Side-chain replacements in a nanobody against an Oligoflexus nucleotidyltransferase family protein

The target, a nucleotidyltransferase family protein from Oligoflexus: MAIKISFDAQQLQEFCEEQKVKRLALFGSVLRDDFSPNSDIDVLVEFEEGQTPSLLWWPDMLERLSKIFGGRKVDLVTLKSLNPRLKPIVLAEAVNQYVQKR

The starting nanobody, numbered sequentially along the chain: EVQLVESGGGLVQAGGFLRLSCELRGSISDIDGVAWFRQAPGKEREFVAGMNFWTIYAEFVKGRFTISRDNAKSTVYLQMSSLKPEDTAIYFCARREGPFSLKFPDAYDYWGRGTQVTVSS

Predicted structure:
């Protein structure tokens, strides 16, 4: 049911608004019993159309997400990187943490 | 054209170690994602380790493997230790444009041919 980590939801909301994120969800080990203190966080993200971050933004973006998730390393997975076969599987597992009202 | 050439595989006893190398030929940015995947017979290709800004490992690695990169040599390494028979597989290196989605094989646009690692009990 629940994710196995806590974080500051306000900081996540501010991040998503600034980065034009349409949806942000968690999946992978953070939802399972094999989640550990050294586990990274798998983050599924969907950006607003045409708002994919430039290369200049990615180190800052990943570092900010890491701080939000307690200093853990983050693997950011874009929705566009999933093939049609995997997309419904990942979406069914993922637990939304932010969804833009639009 | 981007090419990836793996080397360093072989037969090793359980508890042993190997160092895999992946030479990246072509135009590769420092921020591009690089990763090692493995595939055992009858199984799907699975993520082992990747790097961009950070190093990221599959949960089964449990500290036994280290990914690293030598930009001067355009080479990515996988240092494997405490090897187990279940680590037996073909190991592939892969590269993708940009730093995201490191764990998903479909995100990678270039793949090496793989190098066999066999761990005997």
């Amino acid at each position: 049911m629940a994710i196995k980590i806590s974080f500051d939801a306000q900081q996540l909301q501010e991040f998503c608004e600034e980065q034009k994120v349409k949806r942000l969800a968690l999946f992978g080990s953070v939802l399972r019993d094999d989640f550990s203190p050294n586990s990274d966080i798998d983050v599924l993200v969907e950006f607003e159309e045409g708002q994919t971050p430039s290369l200049l933004w990615w180190p800052d973006m990943l570092e900010r997400l890491s701080k939000i998730f307690g200093g853990r390393k983050v693997d950011l997975v874009t929705l566009k990187s999933l093939n049609p076969r995997l997309k419904p599987i990942v979406l069914a597992e993922a637990v939304n943490q932010y969804v833009q009202k639009r | 054209e981007v090419q990836l050439v793996e080397s360093g595989g072989g037969l090793v006893q359980a508890g042993g170690f190997l160092r895999l190398s992946c030479e990246l030929r072509g135009s590769i940015s420092d921020i591009d994602g690089v990763a090692w995947f493995r595939q055992a017979p009858g199984k799907e290709r699975e993520f082992v380790a990747g790097m961009n800004f950070w190093t990221i490992y599959a949960e089964f690695v449990k500290g036994r493997f280290t990914i690293s990169r030598d930009n001067a040599k355009s080479t990515v390494y996988l240092q494997m230790s405490s090897l187990k028979p279940e680590d037996t597989a073909i190991y592939f290196c892969a590269r993708r444009e940009g730093p995201f989605s490191l764990k998903f094989p479909d995100a990678y646009d270039y793949w090496g041919r793989g190098t066999q690692v066999t761990v005997s009990s």

Every structure and every effect on binding described here was computed rather than measured.

The first design examined W54Q in CDR2, and predicted binding was diminished. The binder's Trp54 had rested against the target's Leu62, Ser66, Lys73 and Val74. With glutamine, no reliable pose emerged, perhaps because a smaller, polar side chain could not cover that partly hydrophobic patch. The starting design remained the parent sequence.

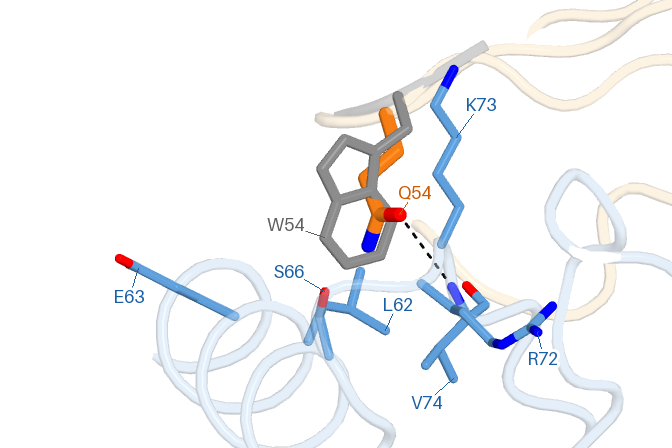
W54Q near the target's Leu62, Ser66, Lys73 and Val74, with the old side chain in gray, the new one in orange and target residues in blue. Dashes in these pictures mark polar contacts in a single prediction; only those that persist from model to model count as bonds in the text.

Once W54E was made, the modelled interaction was likewise undermined, and the pose was uncertain. Glutamate could in principle pair with the target's Lys73, but that apparently did not make up for losing the broad indole ring.

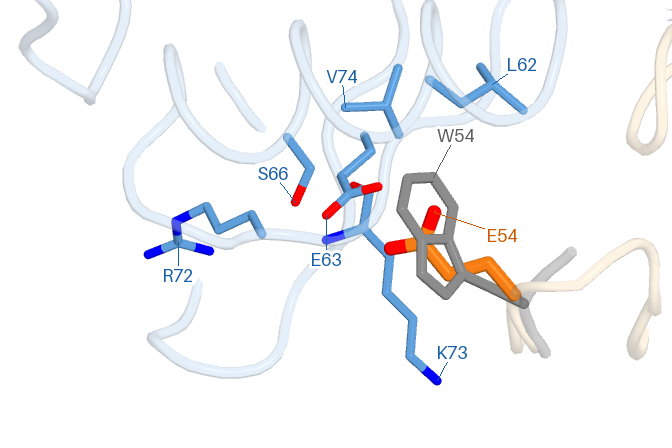
W54E, superposed on the parent pose, near the target's Leu62, Glu63 and Lys73.

Bearing K103H+D106I in CDR3, the binder was predicted to bind less strongly and could not be placed reliably. Its Lys103 had formed salt bridges with the target's Asp40 and Asp42, and its Asp106 had hydrogen-bonded to the target's Asn83. Histidine is shorter than lysine and mostly neutral, while isoleucine has no polar group, so either could have been responsible.

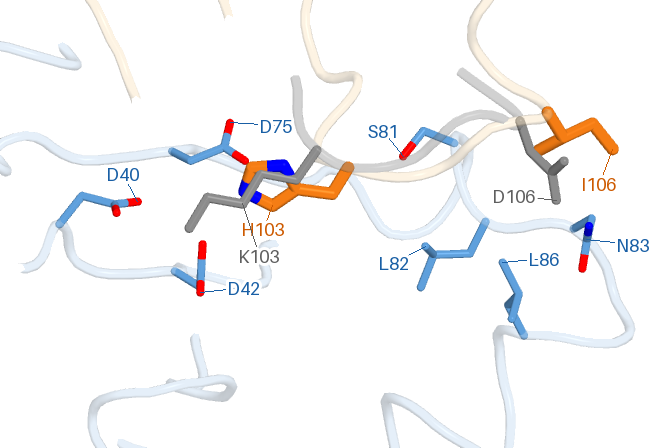
K103H+D106I, superposed on the parent pose, near the target's Asp40, Asp42 and Asn83.

P99K+S101P, also in CDR3, diminished predicted binding and left the pose unresolved. The binder's Pro99 had leaned on the target's Trp58, while its Ser101 had hydrogen-bonded to Ser81 and paired backbone to backbone with Leu76 in a target strand. Proline lacks both a hydroxyl and a backbone NH, a plausible cost here, though the lysine may also have mattered.

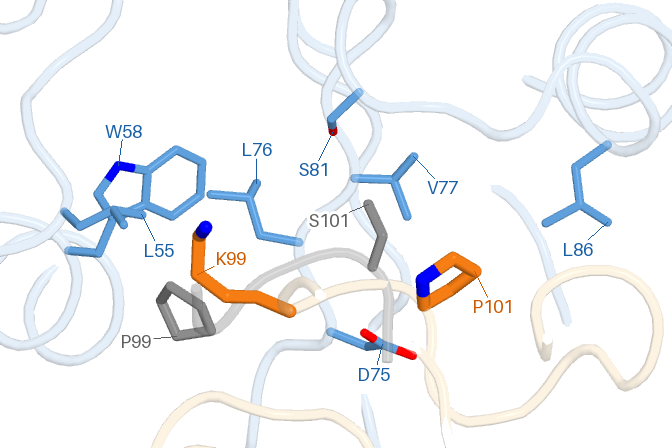
P99K+S101P near the target's Trp58, Leu76 and Ser81.

Once G33A+I56F was made, the modelled interaction was greatly strengthened. Position 33 in CDR1 had no consistent target contact before or after. In CDR2, Ile56 had reached only the target's Asp40, whereas Phe56 also lay against Lys73, Val74 and Asp75. The wider ring was the likelier contributor, although an indirect effect of alanine could not be excluded. This design became the parent sequence.

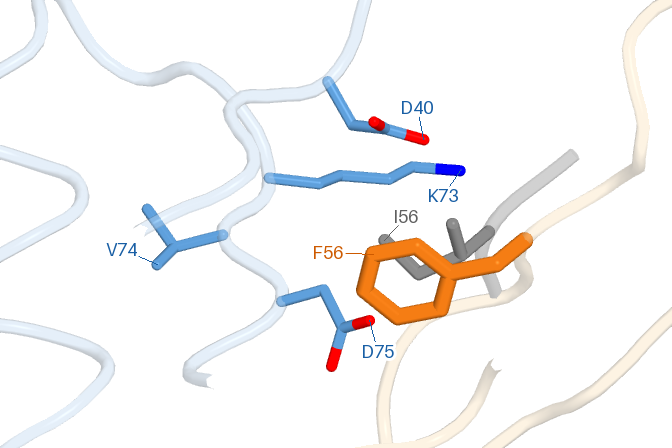
I56F near the target's Asp40, Lys73, Val74 and Asp75.

Bearing W54L+S101H, the binder was expected to bind far less strongly, and no dependable pose was found. Leucine kept position 54 hydrophobic but offered less surface than tryptophan. Histidine put a bulky ring where serine had hydrogen-bonded to the target's Asp75, Leu76, Thr78 and Ser81. The two effects could not be separated.

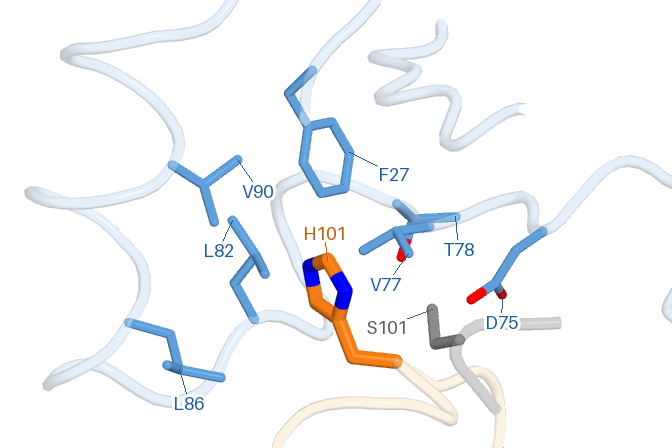
S101H near the target's Asp75, Val77 and Thr78.

With S101G+F104V in CDR3, predicted binding was sharply diminished. Gly101 kept the backbone pairing with the target's Leu76 but lost serine's other hydrogen bonds. The binder's Phe104 had nestled among the target's Phe27, Val77, Leu82 and Leu86, of which valine reached only Val77. Both losses probably counted, and new contacts elsewhere did not compensate.

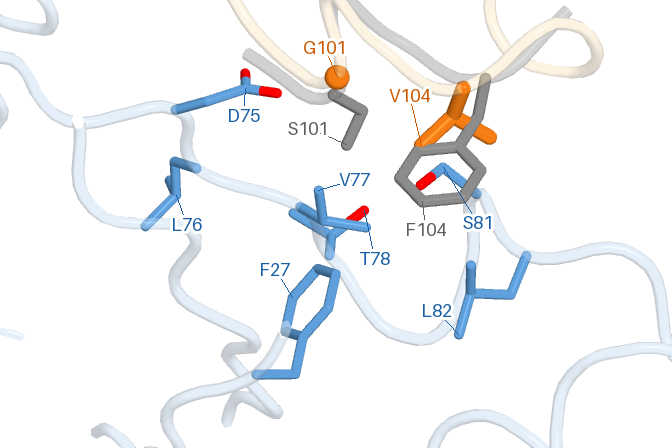
S101G+F104V near the target's Phe27, Leu76, Val77, Ser81 and Leu82.

Once F56I+F100W was made, the modelled interaction was severely undermined. Returning to isoleucine at 56 gave up the target's Val74 and Asp75. In CDR3, Phe100 had touched the target's Trp58, Leu76 and Thr78, whereas tryptophan met Leu55 and Trp58. Both replacements thus gave up contact with the target's 74–78 strand, which may explain the drop.

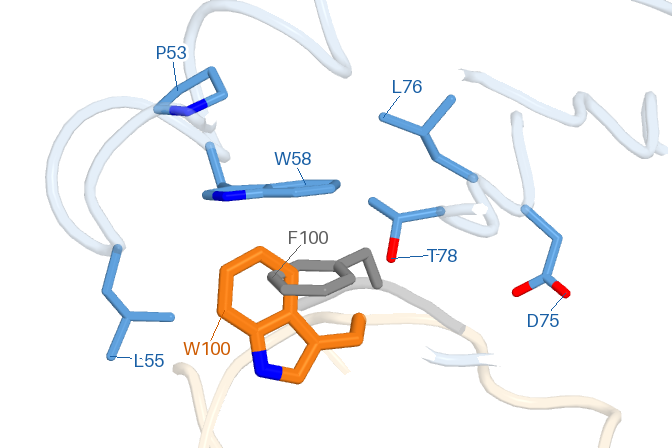
F100W near the target's Leu55, Trp58, Leu76 and Thr78.

Bearing W54F alone, the binder was predicted to bind much less strongly. Phenylalanine touched the same target residues as tryptophan, and the binder gained some contacts and lost others elsewhere, so the contacts did not readily explain the result. Alongside the earlier replacements, it suggested that this site preferred the full size and shape of an indole.

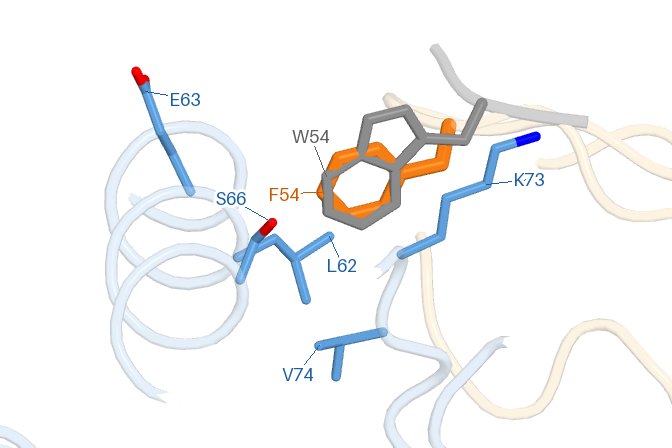
W54F near the target's Leu62, Ser66, Lys73 and Val74.

The next design examined G98A+F100E in CDR3, which enhanced predicted binding. Position 98 only grazed the target's Leu55 either way. Glu100 gave up the target's Leu76 but stayed against Trp58 and Thr78, adding hydrogen bonds to the side chain and backbone of Thr78. The binder's Trp54 and Phe104 also reached the target's Glu63 and Val90, respectively. The new hydrogen bonds may have helped, as may stiffening of the loop by alanine. Both replacements joined the parent sequence.

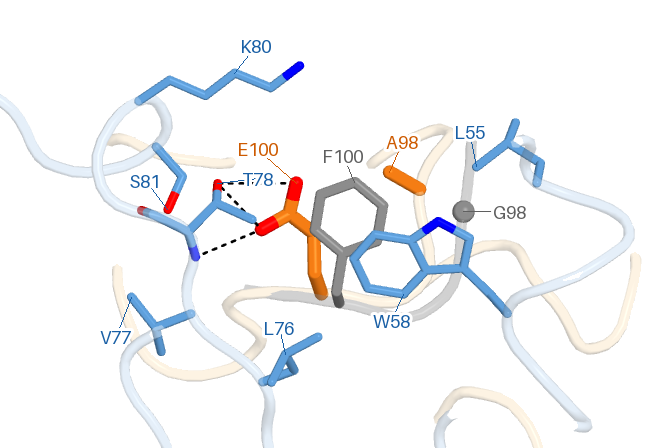
G98A+F100E near the target's Leu55, Trp58 and Thr78.

Once E97N+F104V was made, the modelled interaction was badly undermined and the pose became unreliable. The binder's Glu97 in CDR3 had merely brushed the target's Leu55, while its Phe104 had been deeply engaged. Suspicion therefore fell on valine, although asparagine could have disturbed the loop.

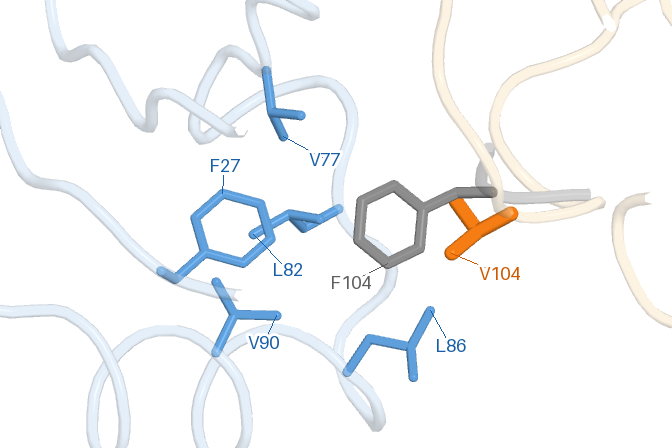
F104V, superposed on the parent pose, near the target's Phe27, Val77, Leu82, Leu86 and Val90.

Bearing I31V+F104L, the binder was expected to bind far less strongly and had no convincing pose. Valine shortened a CDR1 side chain that had touched the target's Leu55. Leucine kept position 104 hydrophobic but lacked a flat ring, so it may have filled the pocket poorly. Neither replacement was tested alone.

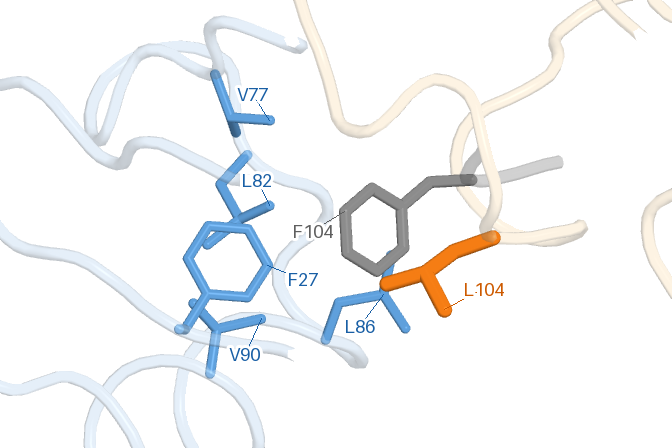
F104L near the target's Phe27, Val77, Leu82, Leu86 and Val90.

I31Y+S101T greatly diminished predicted binding. Tyr31 still touched the target's Leu55, but Thr101 retained only a backbone hydrogen bond to Asp75, losing the target's Leu76, Val77 and Ser81. The neighboring Glu100 also lost part of its hold on the target's Thr78. Threonine's extra methyl may have crowded this stretch, though tyrosine could have shared the blame.

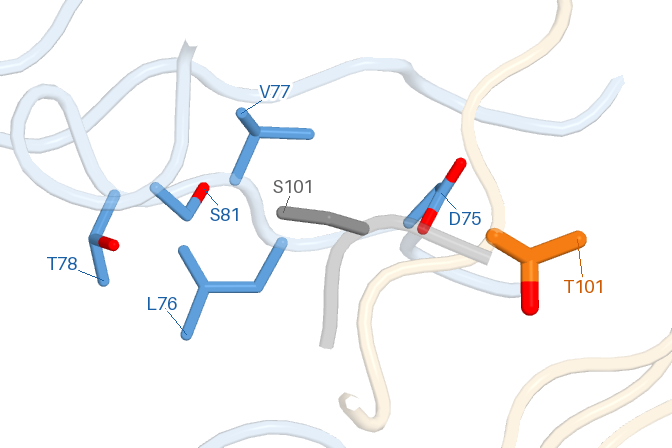
S101T near the target's Asp75, Leu76, Val77 and Ser81.

Once F104S was made, the modelled interaction was heavily undermined, leaving no trustworthy pose. This design isolated position 104. A small, polar serine presumably left the target's Phe27, Val77, Leu82, Leu86 and Val90 uncovered, consistent with the valine and leucine results.

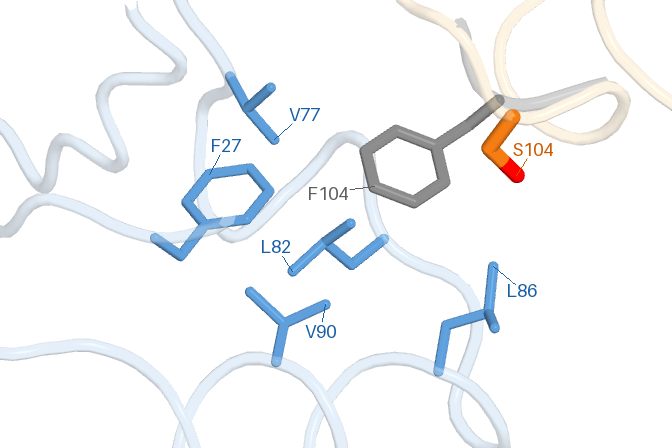
F104S, superposed on the parent pose, near the target's Phe27, Val77, Leu82, Leu86 and Val90.

Bearing W54F+T55G in CDR2, the binder was predicted to bind much less strongly. Phe54 touched only the target's Lys73, losing Leu62, Glu63, Ser66 and Val74. Gly55 kept the backbone hydrogen bond to the same lysine but lost threonine's side-chain bond. Since W54F had already been costly alone, glycine's share was unclear.

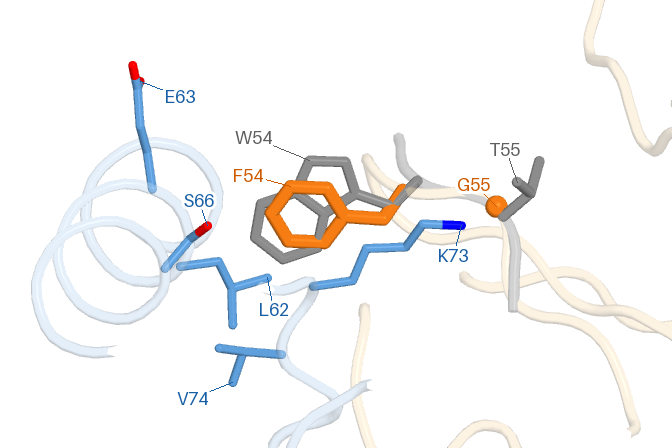
W54F+T55G near the target's Leu62, Ser66, Lys73 and Val74.

With N52V+D106N, predicted binding was diminished. Position 52 in CDR2 lost only a glancing contact with the target's Leu62. The binder's Asp106 had by now formed a salt bridge with the target's Arg85 as well as its hydrogen bond to Asn83. Asparagine stayed against Asn83 but made neither bond, suggesting that the negative charge mattered, though valine may have contributed.

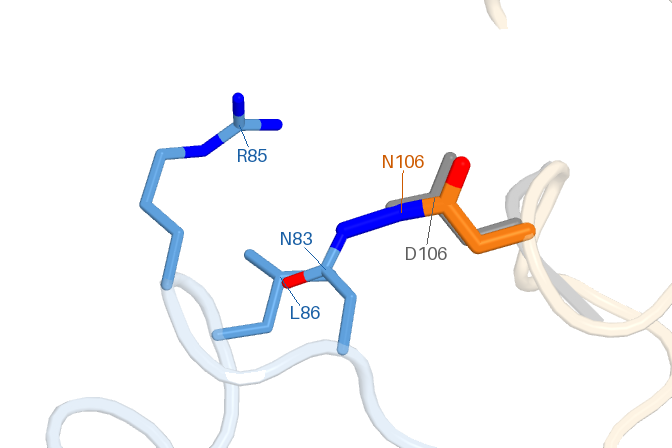
D106N near the target's Asn83 and Arg85.

Once T55S was made, the modelled interaction was preserved at about the parent's level. Ser55 kept the backbone hydrogen bond to the target's Lys73 and lost the side-chain one, which was therefore probably dispensable. The parent sequence retained threonine.

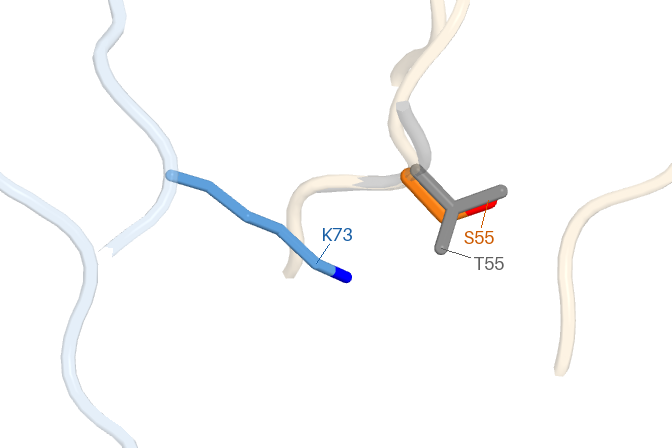
T55S near the target's Lys73.

Bearing A107L in CDR3, the binder was predicted to bind more strongly. Alanine had made no lasting contact, whereas leucine reached the target's Leu86, probably extending the hydrophobic patch around the binder's Phe104. Farther away, the binder's Glu59 picked up a hydrogen bond to the target's Ser29. The replacement was kept.

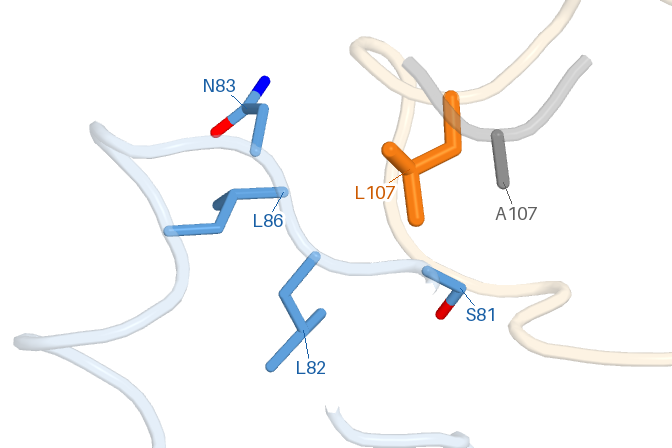
A107L near the target's Leu82, Asn83 and Leu86.

The best design overall carried G33A+I56F+G98A+F100E+A107L, had a confidently modelled interface and was predicted to bind far more strongly than the start: EVQLVESGGGLVQAGGFLRLSCELRGSISDIDAVAWFRQAPGKEREFVAGMNFWTFYAEFVKGRFTISRDNAKSTVYLQMSSLKPEDTAIYFCARREAPESLKFPDLYDYWGRGTQVTVSS

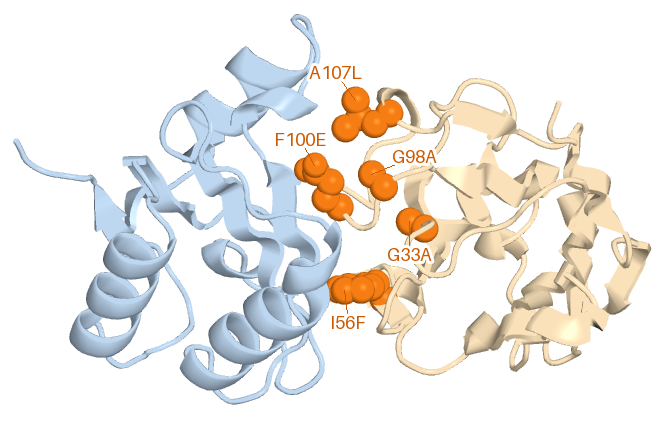
The final complex, with the target in pale blue, the binder in pale orange and side chains that differ from the start as orange spheres.

The predictions favored two aromatic anchors on the binder: Trp54 against the target's Leu62, Ser66, Lys73 and Val74, and Phe104 among its Phe27, Val77, Leu82, Leu86 and Val90. Leu107 usefully extended the second patch. Phe56 appeared to suit the target surface around Lys73 to Asp75, and Glu100 the polar groups of Thr78, although both arrived with a partner replacement.

On evidence from paired replacements, the predictions also favored a small serine at 101 beside the target strand, lysine at 103 facing the target's Asp40 and Asp42, and aspartate at 106 facing its Asn83 and Arg85. Position 55 accepted threonine or serine. They argued against shrinking either aromatic anchor, even to another hydrophobic residue, and more tentatively against altering Ser101 or removing the charges at 103 and 106.